Scientist: The target is a carrier domain-containing protein from Bacillota: MERKEIIEKLIEFASLAFKVDASTLSEDTNLNELGTASMQRVSMTASIENEFDVMIPVARFGQFETISKLADYIEEEA

The starting binder is a nanobody, numbered sequentially rather than by an antibody scheme: QVQLVESGGGLVQAGGSLRLSCAASGSTSGIDIRGWYRQAPGKQRELVAAIDDDGELDYADSVKGRFTLSRDNAKNTVYLQMNSLKPEDTAVYYCNVYQGRHYWGQGTQVTVSS

Predicted structure:
Amino acid sequence: MERKEIIEKLIEFASLAFKVDASTLSEDTNLNELGTASMQRVSMTASIENEFDVMIPVARFGQFETISKLADYIEEEA
Amino acid sequence: QVQLVESGGGLVQAGGSLRLSCAASGSTSGIDIRGWYRQAPGKQRELVAAIDDDGELDYADSVKGRFTLSRDNAKNTVYLQMNSLKPEDTAVYYCNVYQGRHYWGQGTQVTVSS
């Protein structure tokens, strides 16, 4: 899957999980500023696992900082 | 390890109701979040409803007021009561339990005819 497609899907997943408008998001968006509630992070990691078959423990979610860094991880693990 | 047993799907007329059940086996330690996701053909799997170990609830906007998630700790079971069903609710519904990782049920088909 191309990196551009990965980023587009991550923006969509973040929009749904954190209940924000996708048009306000970019690959440089800081995910920790969108929210830190466990339920929101769990929801996003569920979407990532289903789409990319990549498992991300919720405890590690905050380490990625941005959608771009999360895409890097998905490309490495996919 | 967590094992999940889903039940309650089926075919129903628009405006009707269904109740989904998901029984889990296994201990709960740390963060414990349970709920339901759904996936329609050609669409992404999306959250329907989730409940955490404090009883805090999160519903998708499209189901608020129609669906109710509840938890029976004695039976280690979550229930999704689905009322006022619409054709747009047609999907495979997956039970999900998060305890350090995601555990998924096998999926149950819900079909709402107009």

Colleague: All structures and binding outcomes here are computed, not measured.

Scientist: Say we swap binder Ile33 to Thr and Ile51 to Thr. Ile33, in CDR1, rests against target Ser38, Met39 and Val42, while Ile51, in CDR2, grazes Met39. Gain, loss, or no real change in binding?

Colleague: A predicted gain, so this mutant becomes the reference we build on. Both threonines skim target Met39, and Thr33 also brushes Val42. Lighter contact doesn't explain the gain, and neither swap can be credited alone.

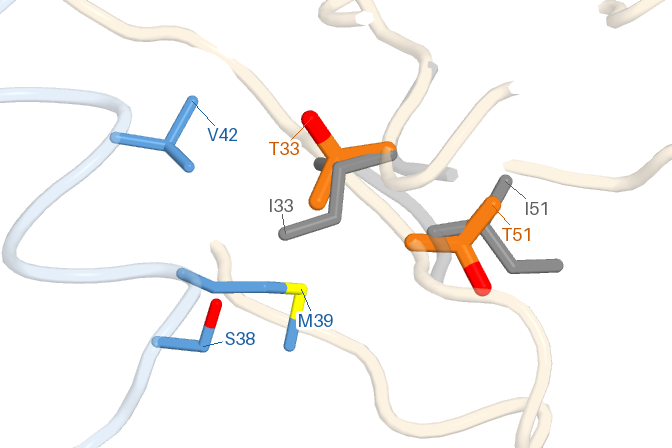
Ile33 to Thr and Ile51 to Thr, with old side chains gray, new ones orange, and target Ser38, Met39 and Val42 blue. The close-ups each come from a single predicted structure, whose polar contacts are dashed; the text goes by what most predictions agree on, which may be fewer bonds.

Scientist: Does binding get worse or better with Thr33 to Val plus Asp52 to Asn? Thr33 has those faint contacts, and CDR2's Asp52 leans on target Met39.

Colleague: Most likely neither, by prediction, so the reference stays. Val33 sits more snugly against target Met39 and Val42, and Asn52 keeps its contact, but binder Asp58 leaves Met39. These changes may cancel out.

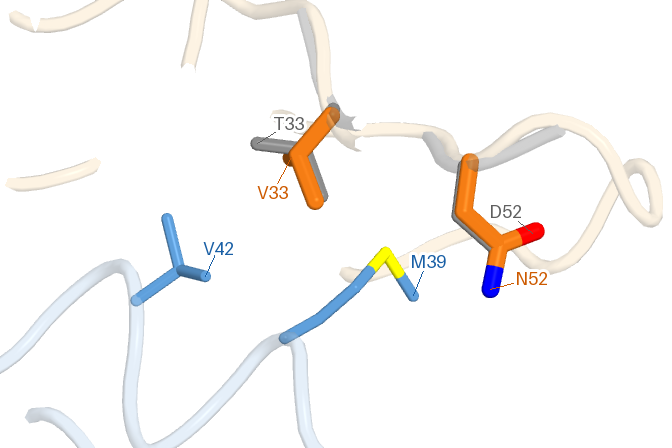
Thr33 to Val and Asp52 to Asn, with target Met39 and Val42.

Scientist: Estimate whether Glu56 to Phe with Tyr98 to Leu improves, impairs, or maintains binding. CDR2's Glu56 grazes target Met39. CDR3's Tyr98 lies against target Val42 and Val58, hydrogen-bonding to the latter's backbone.

Colleague: It likely impairs it severely, with no reliable binding arrangement predicted. Leucine lacks tyrosine's ring and hydroxyl, a plausible cause, though Phe56 may contribute.

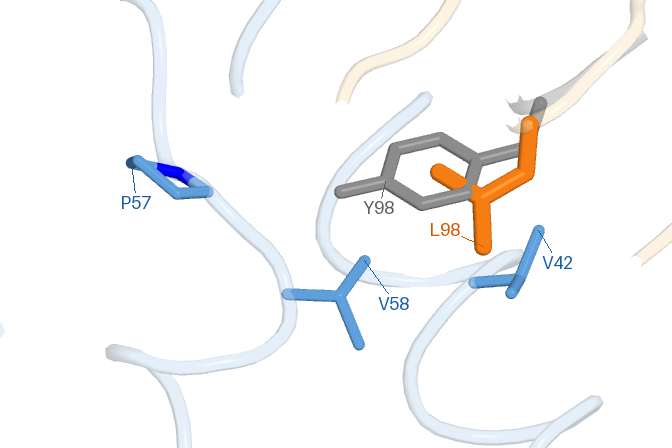
Tyr98 to Leu, with target Val42, Pro57 and Val58.

Scientist: Would binder Asp52 to Trp, where it meets target Met39, help or hurt the interaction?

Colleague: Hurt, badly, in the prediction, which leaves the binder's placement uncertain. Since the similarly sized Asn seems tolerated here, tryptophan may simply be too bulky.

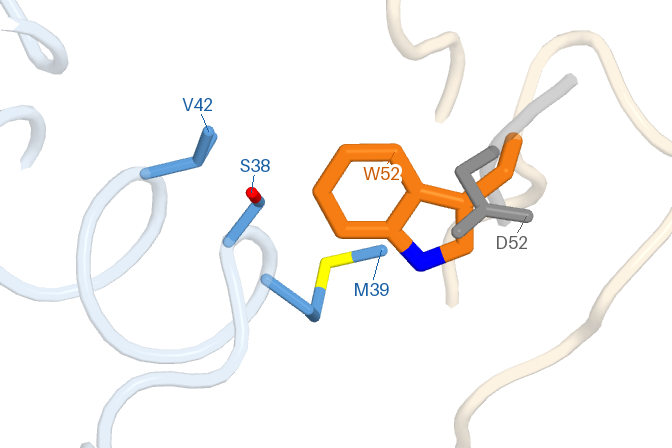
Asp52 to Trp, with target Ser38, Met39 and Val42.

Scientist: Say we introduce Thr33 to Trp and His102 to Phe. Thr33 skims target Met39 and Val42. CDR3's His102 nestles against target Val42, Ala46 and Glu49, hydrogen-bonding to Thr45 and the backbones of Val42 and Ala46. Gain, loss, or no real change?

Colleague: A large predicted loss, with no trustworthy complex. Phenylalanine's ring cannot make histidine's hydrogen bonds, and Trp33 might also crowd the site.

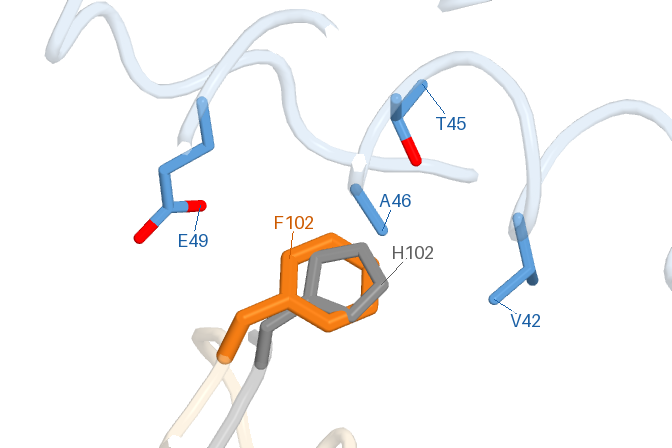
His102 to Phe, with target Val42, Thr45, Ala46 and Glu49.

Scientist: Is binding worse or better with Ala50 to His? This CDR2 alanine only just reaches target Met39.

Colleague: Better, the prediction says, and this becomes the reference. His50 hydrogen-bonds to target Met39's backbone and presses against Met39 and Val42, while binder Asp58 gives up its Met39 contact. Histidine probably fills spare room while adding a polar anchor.

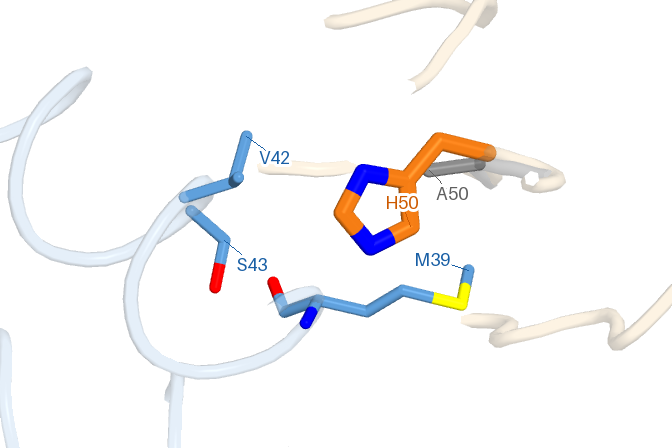
Ala50 to His, with target Met39, Val42 and Ser43.

Scientist: Estimate the effect of binder His102 to Met, replacing the ring that engages target Val42, Thr45, Ala46 and Glu49.

Colleague: It likely impairs predicted binding greatly. The binder sits differently, with Met102 against target Glu49 and a backbone hydrogen bond to target Asp53. This lone swap suggests that histidine's hydrogen bonds and shape hold the binder in position on the helix.

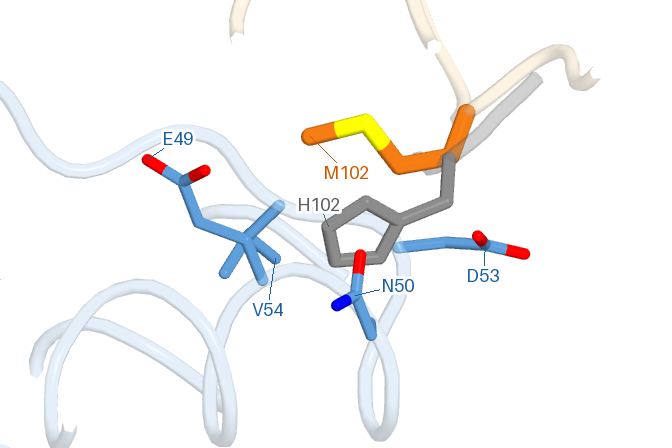
His102 to Met, with the old binder overlaid on the new pose, near target Glu49, Asn50, Asp53 and Val54.

Scientist: Would binder Thr51 to Val help or hurt? The threonine hardly meets target Met39.

Colleague: Neither, really, as modelled, so Thr stays. Val51 is just as peripheral, although binder Glu56 now settles against target Met39. The hydroxyl appears dispensable.

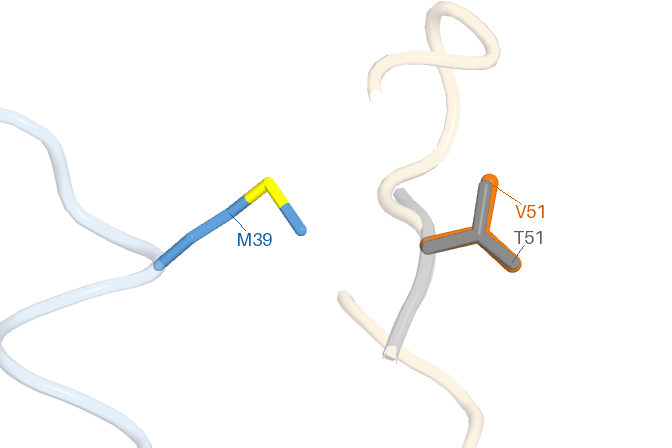
Thr51 to Val, with target Met39.

Scientist: Say we swap Glu56 to Gln, at the edge of target Met39, and Tyr98 to Ile, where the binder holds target Val42 and Val58. Gain, loss, or no real change?

Colleague: A heavy computed loss, without a dependable docking position. Both mutants lacking Tyr98 fare badly, suggesting that aliphatic bulk cannot replace its ring and hydrogen bond, but both also alter position 56.

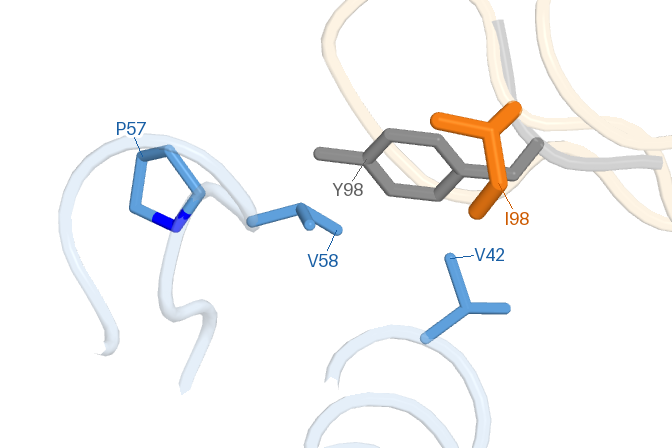
Tyr98 to Ile, with target Val42, Pro57 and Val58.

Scientist: Is binding worse or better with His50 to Ala and His102 to Asn? The first contacts target Met39 and Val42, the second Val42, Thr45, Ala46 and Glu49.

Colleague: Much worse, by prediction. Ala50 only grazes target Met39. Asn102 touches target Ala46 and hydrogen-bonds to Thr45 and Glu49, but both histidines' bonds to the target backbone vanish, and binder Leu47 leaves target Ser43. New contacts from binder Thr33 and Asp58 to target Met39, and binder Arg101 to target Met55, apparently cannot compensate.

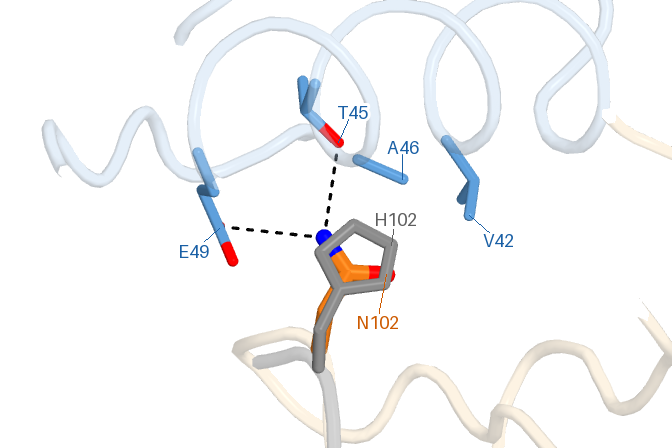
His102 to Asn, with target Val42, Thr45, Ala46 and Glu49.

Scientist: Estimate how His50 to Ile with Glu56 to Trp affects binding. His50 grips target Met39 and Val42, while Glu56 brushes Met39.

Colleague: It likely impairs it sharply, and no convincing complex is predicted. Isoleucine cannot reproduce the hydrogen bond to target Met39's backbone, though tryptophan's bulk could matter too.

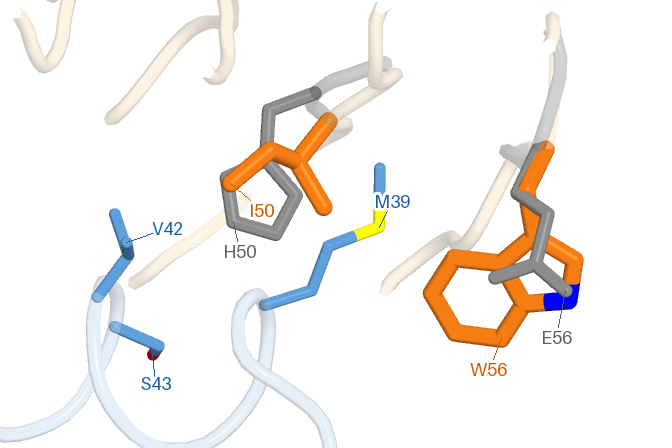
His50 to Ile and Glu56 to Trp, with target Met39, Val42 and Ser43.

Scientist: Would Asp58 to Asn and Tyr59 to Gln, in CDR2, help or hurt? Asp58 forms a salt bridge with target Lys19, and Tyr59 makes a backbone hydrogen bond to it.

Colleague: Neither, really, in the model, so the reference stands. Asn58 trades the bridge for contact with target Met39, and Gln59 keeps the backbone bond. Binder Arg101 gains target Met55, while binder His102 loses its packing against target Glu49. Binder Asp61 also pairs with Lys19, perhaps cushioning the lost charge.

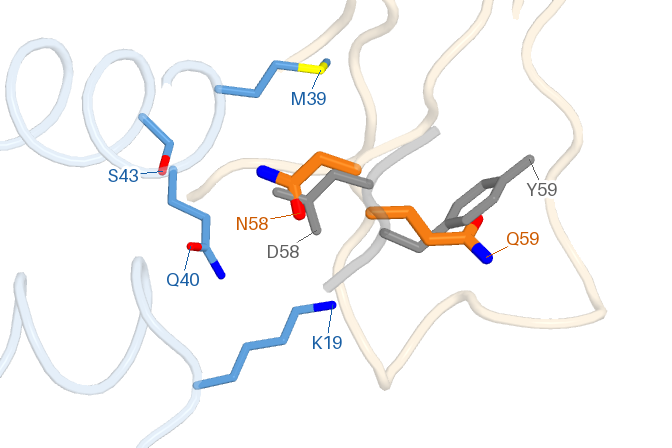
Asp58 to Asn and Tyr59 to Gln, with target Lys19, Met39, Gln40 and Ser43.

Scientist: Say we swap Asp54 to Glu, at a CDR2 position with no lasting target contact. Gain, loss, or no real change?

Colleague: No real change is predicted, and Asp stays. Glu54 likewise makes no stable contact, which may explain it, although binder Gln44 picks up a hydrogen bond to target Glu12.

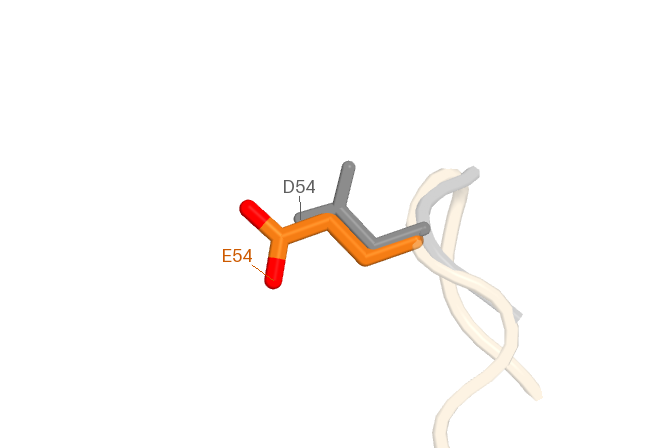
Asp54 to Glu, with no target residue close enough to draw.

Scientist: Worse or better with Thr51 to Phe and His102 to Leu? Thr51 skims target Met39, and His102 hydrogen-bonds to target Val42, Thr45 and Ala46.

Colleague: Far worse, most likely, with no clear placement predicted. Leucine's side chain cannot hydrogen-bond, fitting the other losses at 102, though Phe51 may add its own cost.

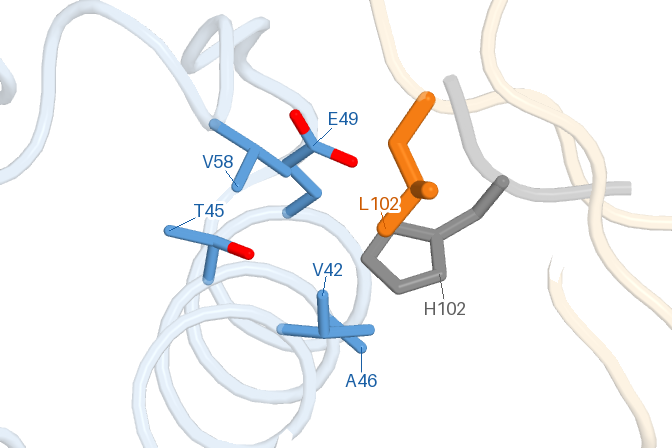
His102 to Leu, with target Val42, Thr45, Ala46, Glu49 and Val58.

Scientist: Estimate whether binder Asp53 to Ser improves, impairs, or maintains binding. This CDR2 residue has no consistent target partner.

Colleague: It likely maintains predicted binding, and the reference is unchanged. Serine finds no partner either, so this charge seems unimportant to the interface.

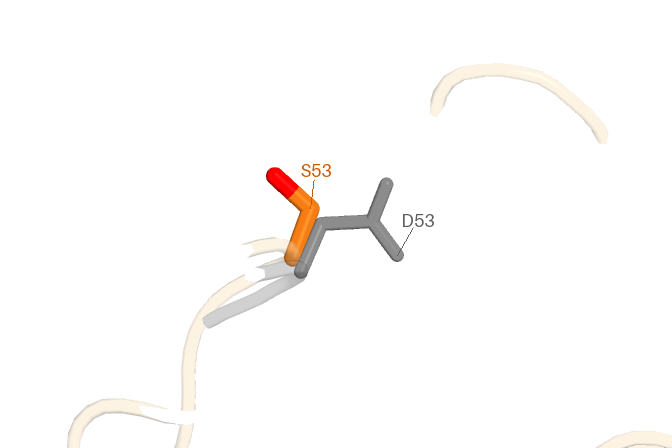
Binder Asp53 to Ser, with no target residue near enough to show.

Scientist: Would Leu57 to Phe with Asp58 to Asn help or hurt? CDR2's Leu57 lightly touches target Met39, and Asp58 pairs with target Lys19.

Colleague: Hurt, greatly, and the predicted arrangement is unreliable. Asn58 is tolerated alongside Gln59, so suspicion falls on Phe57, whose ring might distort the loop, but no mutant isolates it.

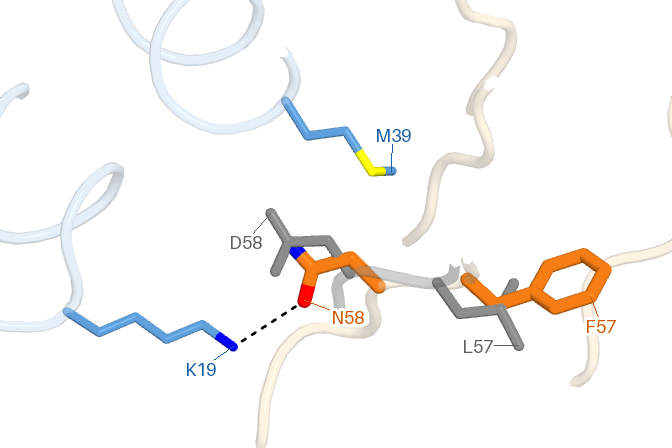
Leu57 to Phe and Asp58 to Asn, with target Lys19 and Met39.

Scientist: Say we combine His50 to Ala with Asp52 to Asn. Both old residues lean on target Met39, and His50 also bonds to its backbone and meets Val42. Gain, loss, or no real change?

Colleague: A predicted loss. Asn52 retains target Met39 and binder Thr33 closes in on Met39 and Val42, but Ala50 scarcely reaches Met39. Losing histidine's packing and hydrogen bond is the probable cause.

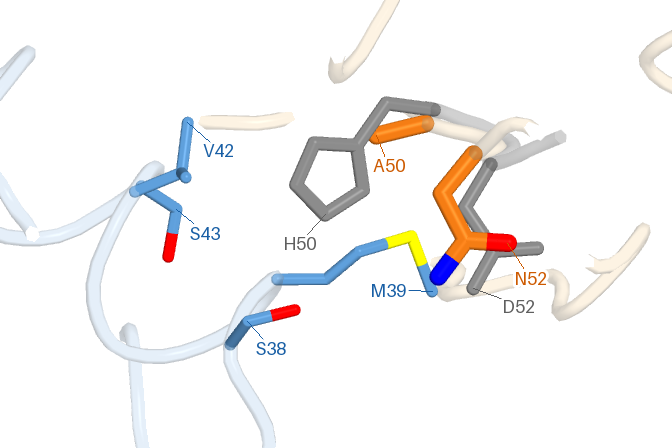
His50 to Ala and Asp52 to Asn, with target Ser38, Met39, Val42 and Ser43.

Scientist: Does binding get worse or better with Thr33 to Ala and His50 to Val? Both contact target Met39 and Val42, Thr33 only faintly.

Colleague: Much worse, as computed. Ala33 meets target Val42 and Val50 meets Met39, without the backbone bond, and binder Leu47 loses target Ser43. Binder Arg101 gains a salt bridge to target Glu49 and contact with Met55, and binder His102 settles against target Thr45. These additions seemingly cannot replace His50, though Ala33 may share the blame.

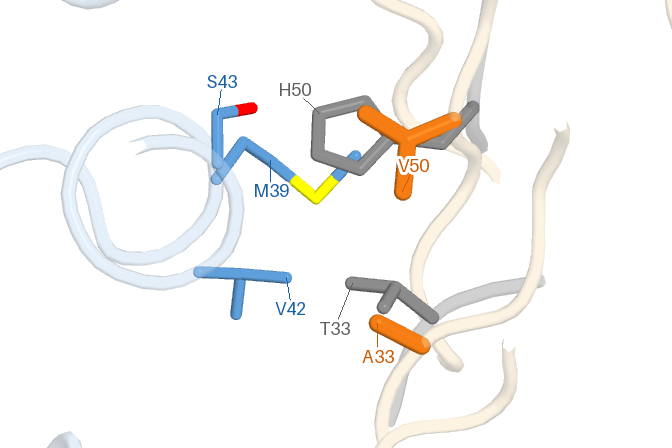
Thr33 to Ala and His50 to Val, with target Met39, Val42 and Ser43.

Scientist: Estimate the effect of Asp32 to Leu in CDR1 and Gly100 to Asn in CDR3. Neither old residue stays in contact with the target.

Colleague: It likely improves predicted binding, making this the reference. Neither new residue holds a contact, but binder Thr33 now rests against target Val42. The effect may come through loop shape, though the contacts don't establish that or single out either swap.

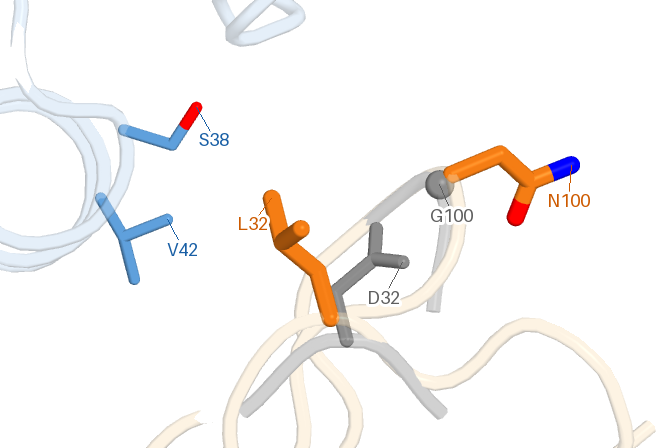
Asp32 to Leu and Gly100 to Asn, with target Ser38 and Val42.

Scientist: Which design is best overall?

Colleague: This reference, carrying Leu32, Thr33, His50, Thr51 and Asn100. Its interface is confidently modelled, and it is predicted to bind far better than the start: QVQLVESGGGLVQAGGSLRLSCAASGSTSGILTRGWYRQAPGKQRELVAHTDDDGELDYADSVKGRFTLSRDNAKNTVYLQMNSLKPEDTAVYYCNVYQNRHYWGQGTQVTVSS

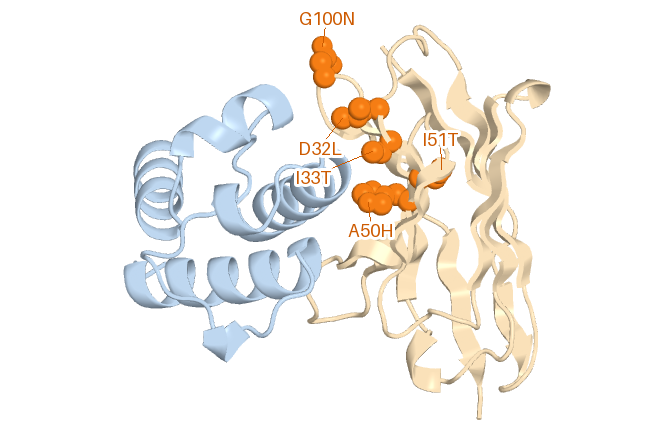
The final complex, with the target pale blue, the binder pale orange, and side chains that differ from the start as orange spheres.

Scientist: What does this target want from a binder?

Colleague: The predictions favor polar rings that cover hydrophobic surface while hydrogen-bonding to the target's backbone: binder His50 at target Met39, Tyr98 at Val58, and His102 at Val42 and Ala46. Single swaps support both histidines, while Tyr98's case rests on paired ones.

Around them, the binder's framework supplies aromatic Tyr37 and Trp104 against target Ala46, Leu47 against Ser43, Arg45 against Asn50, and polar Gln44 at Glu12 and Phe13. Acidic binder Asp58 and Asp61 pair with target Lys19, though the charge at 58 seems negotiable.

The predictions also favor modest side chains at binder positions 33, 51 and 52, and Leu32 together with Asn100, while tolerating mild swaps at 53 and 54. They disfavor tryptophan at 52, possibly extra bulk at 56 and 57, and above all replacing those polar rings with side chains that lose the bonds to the target's backbone.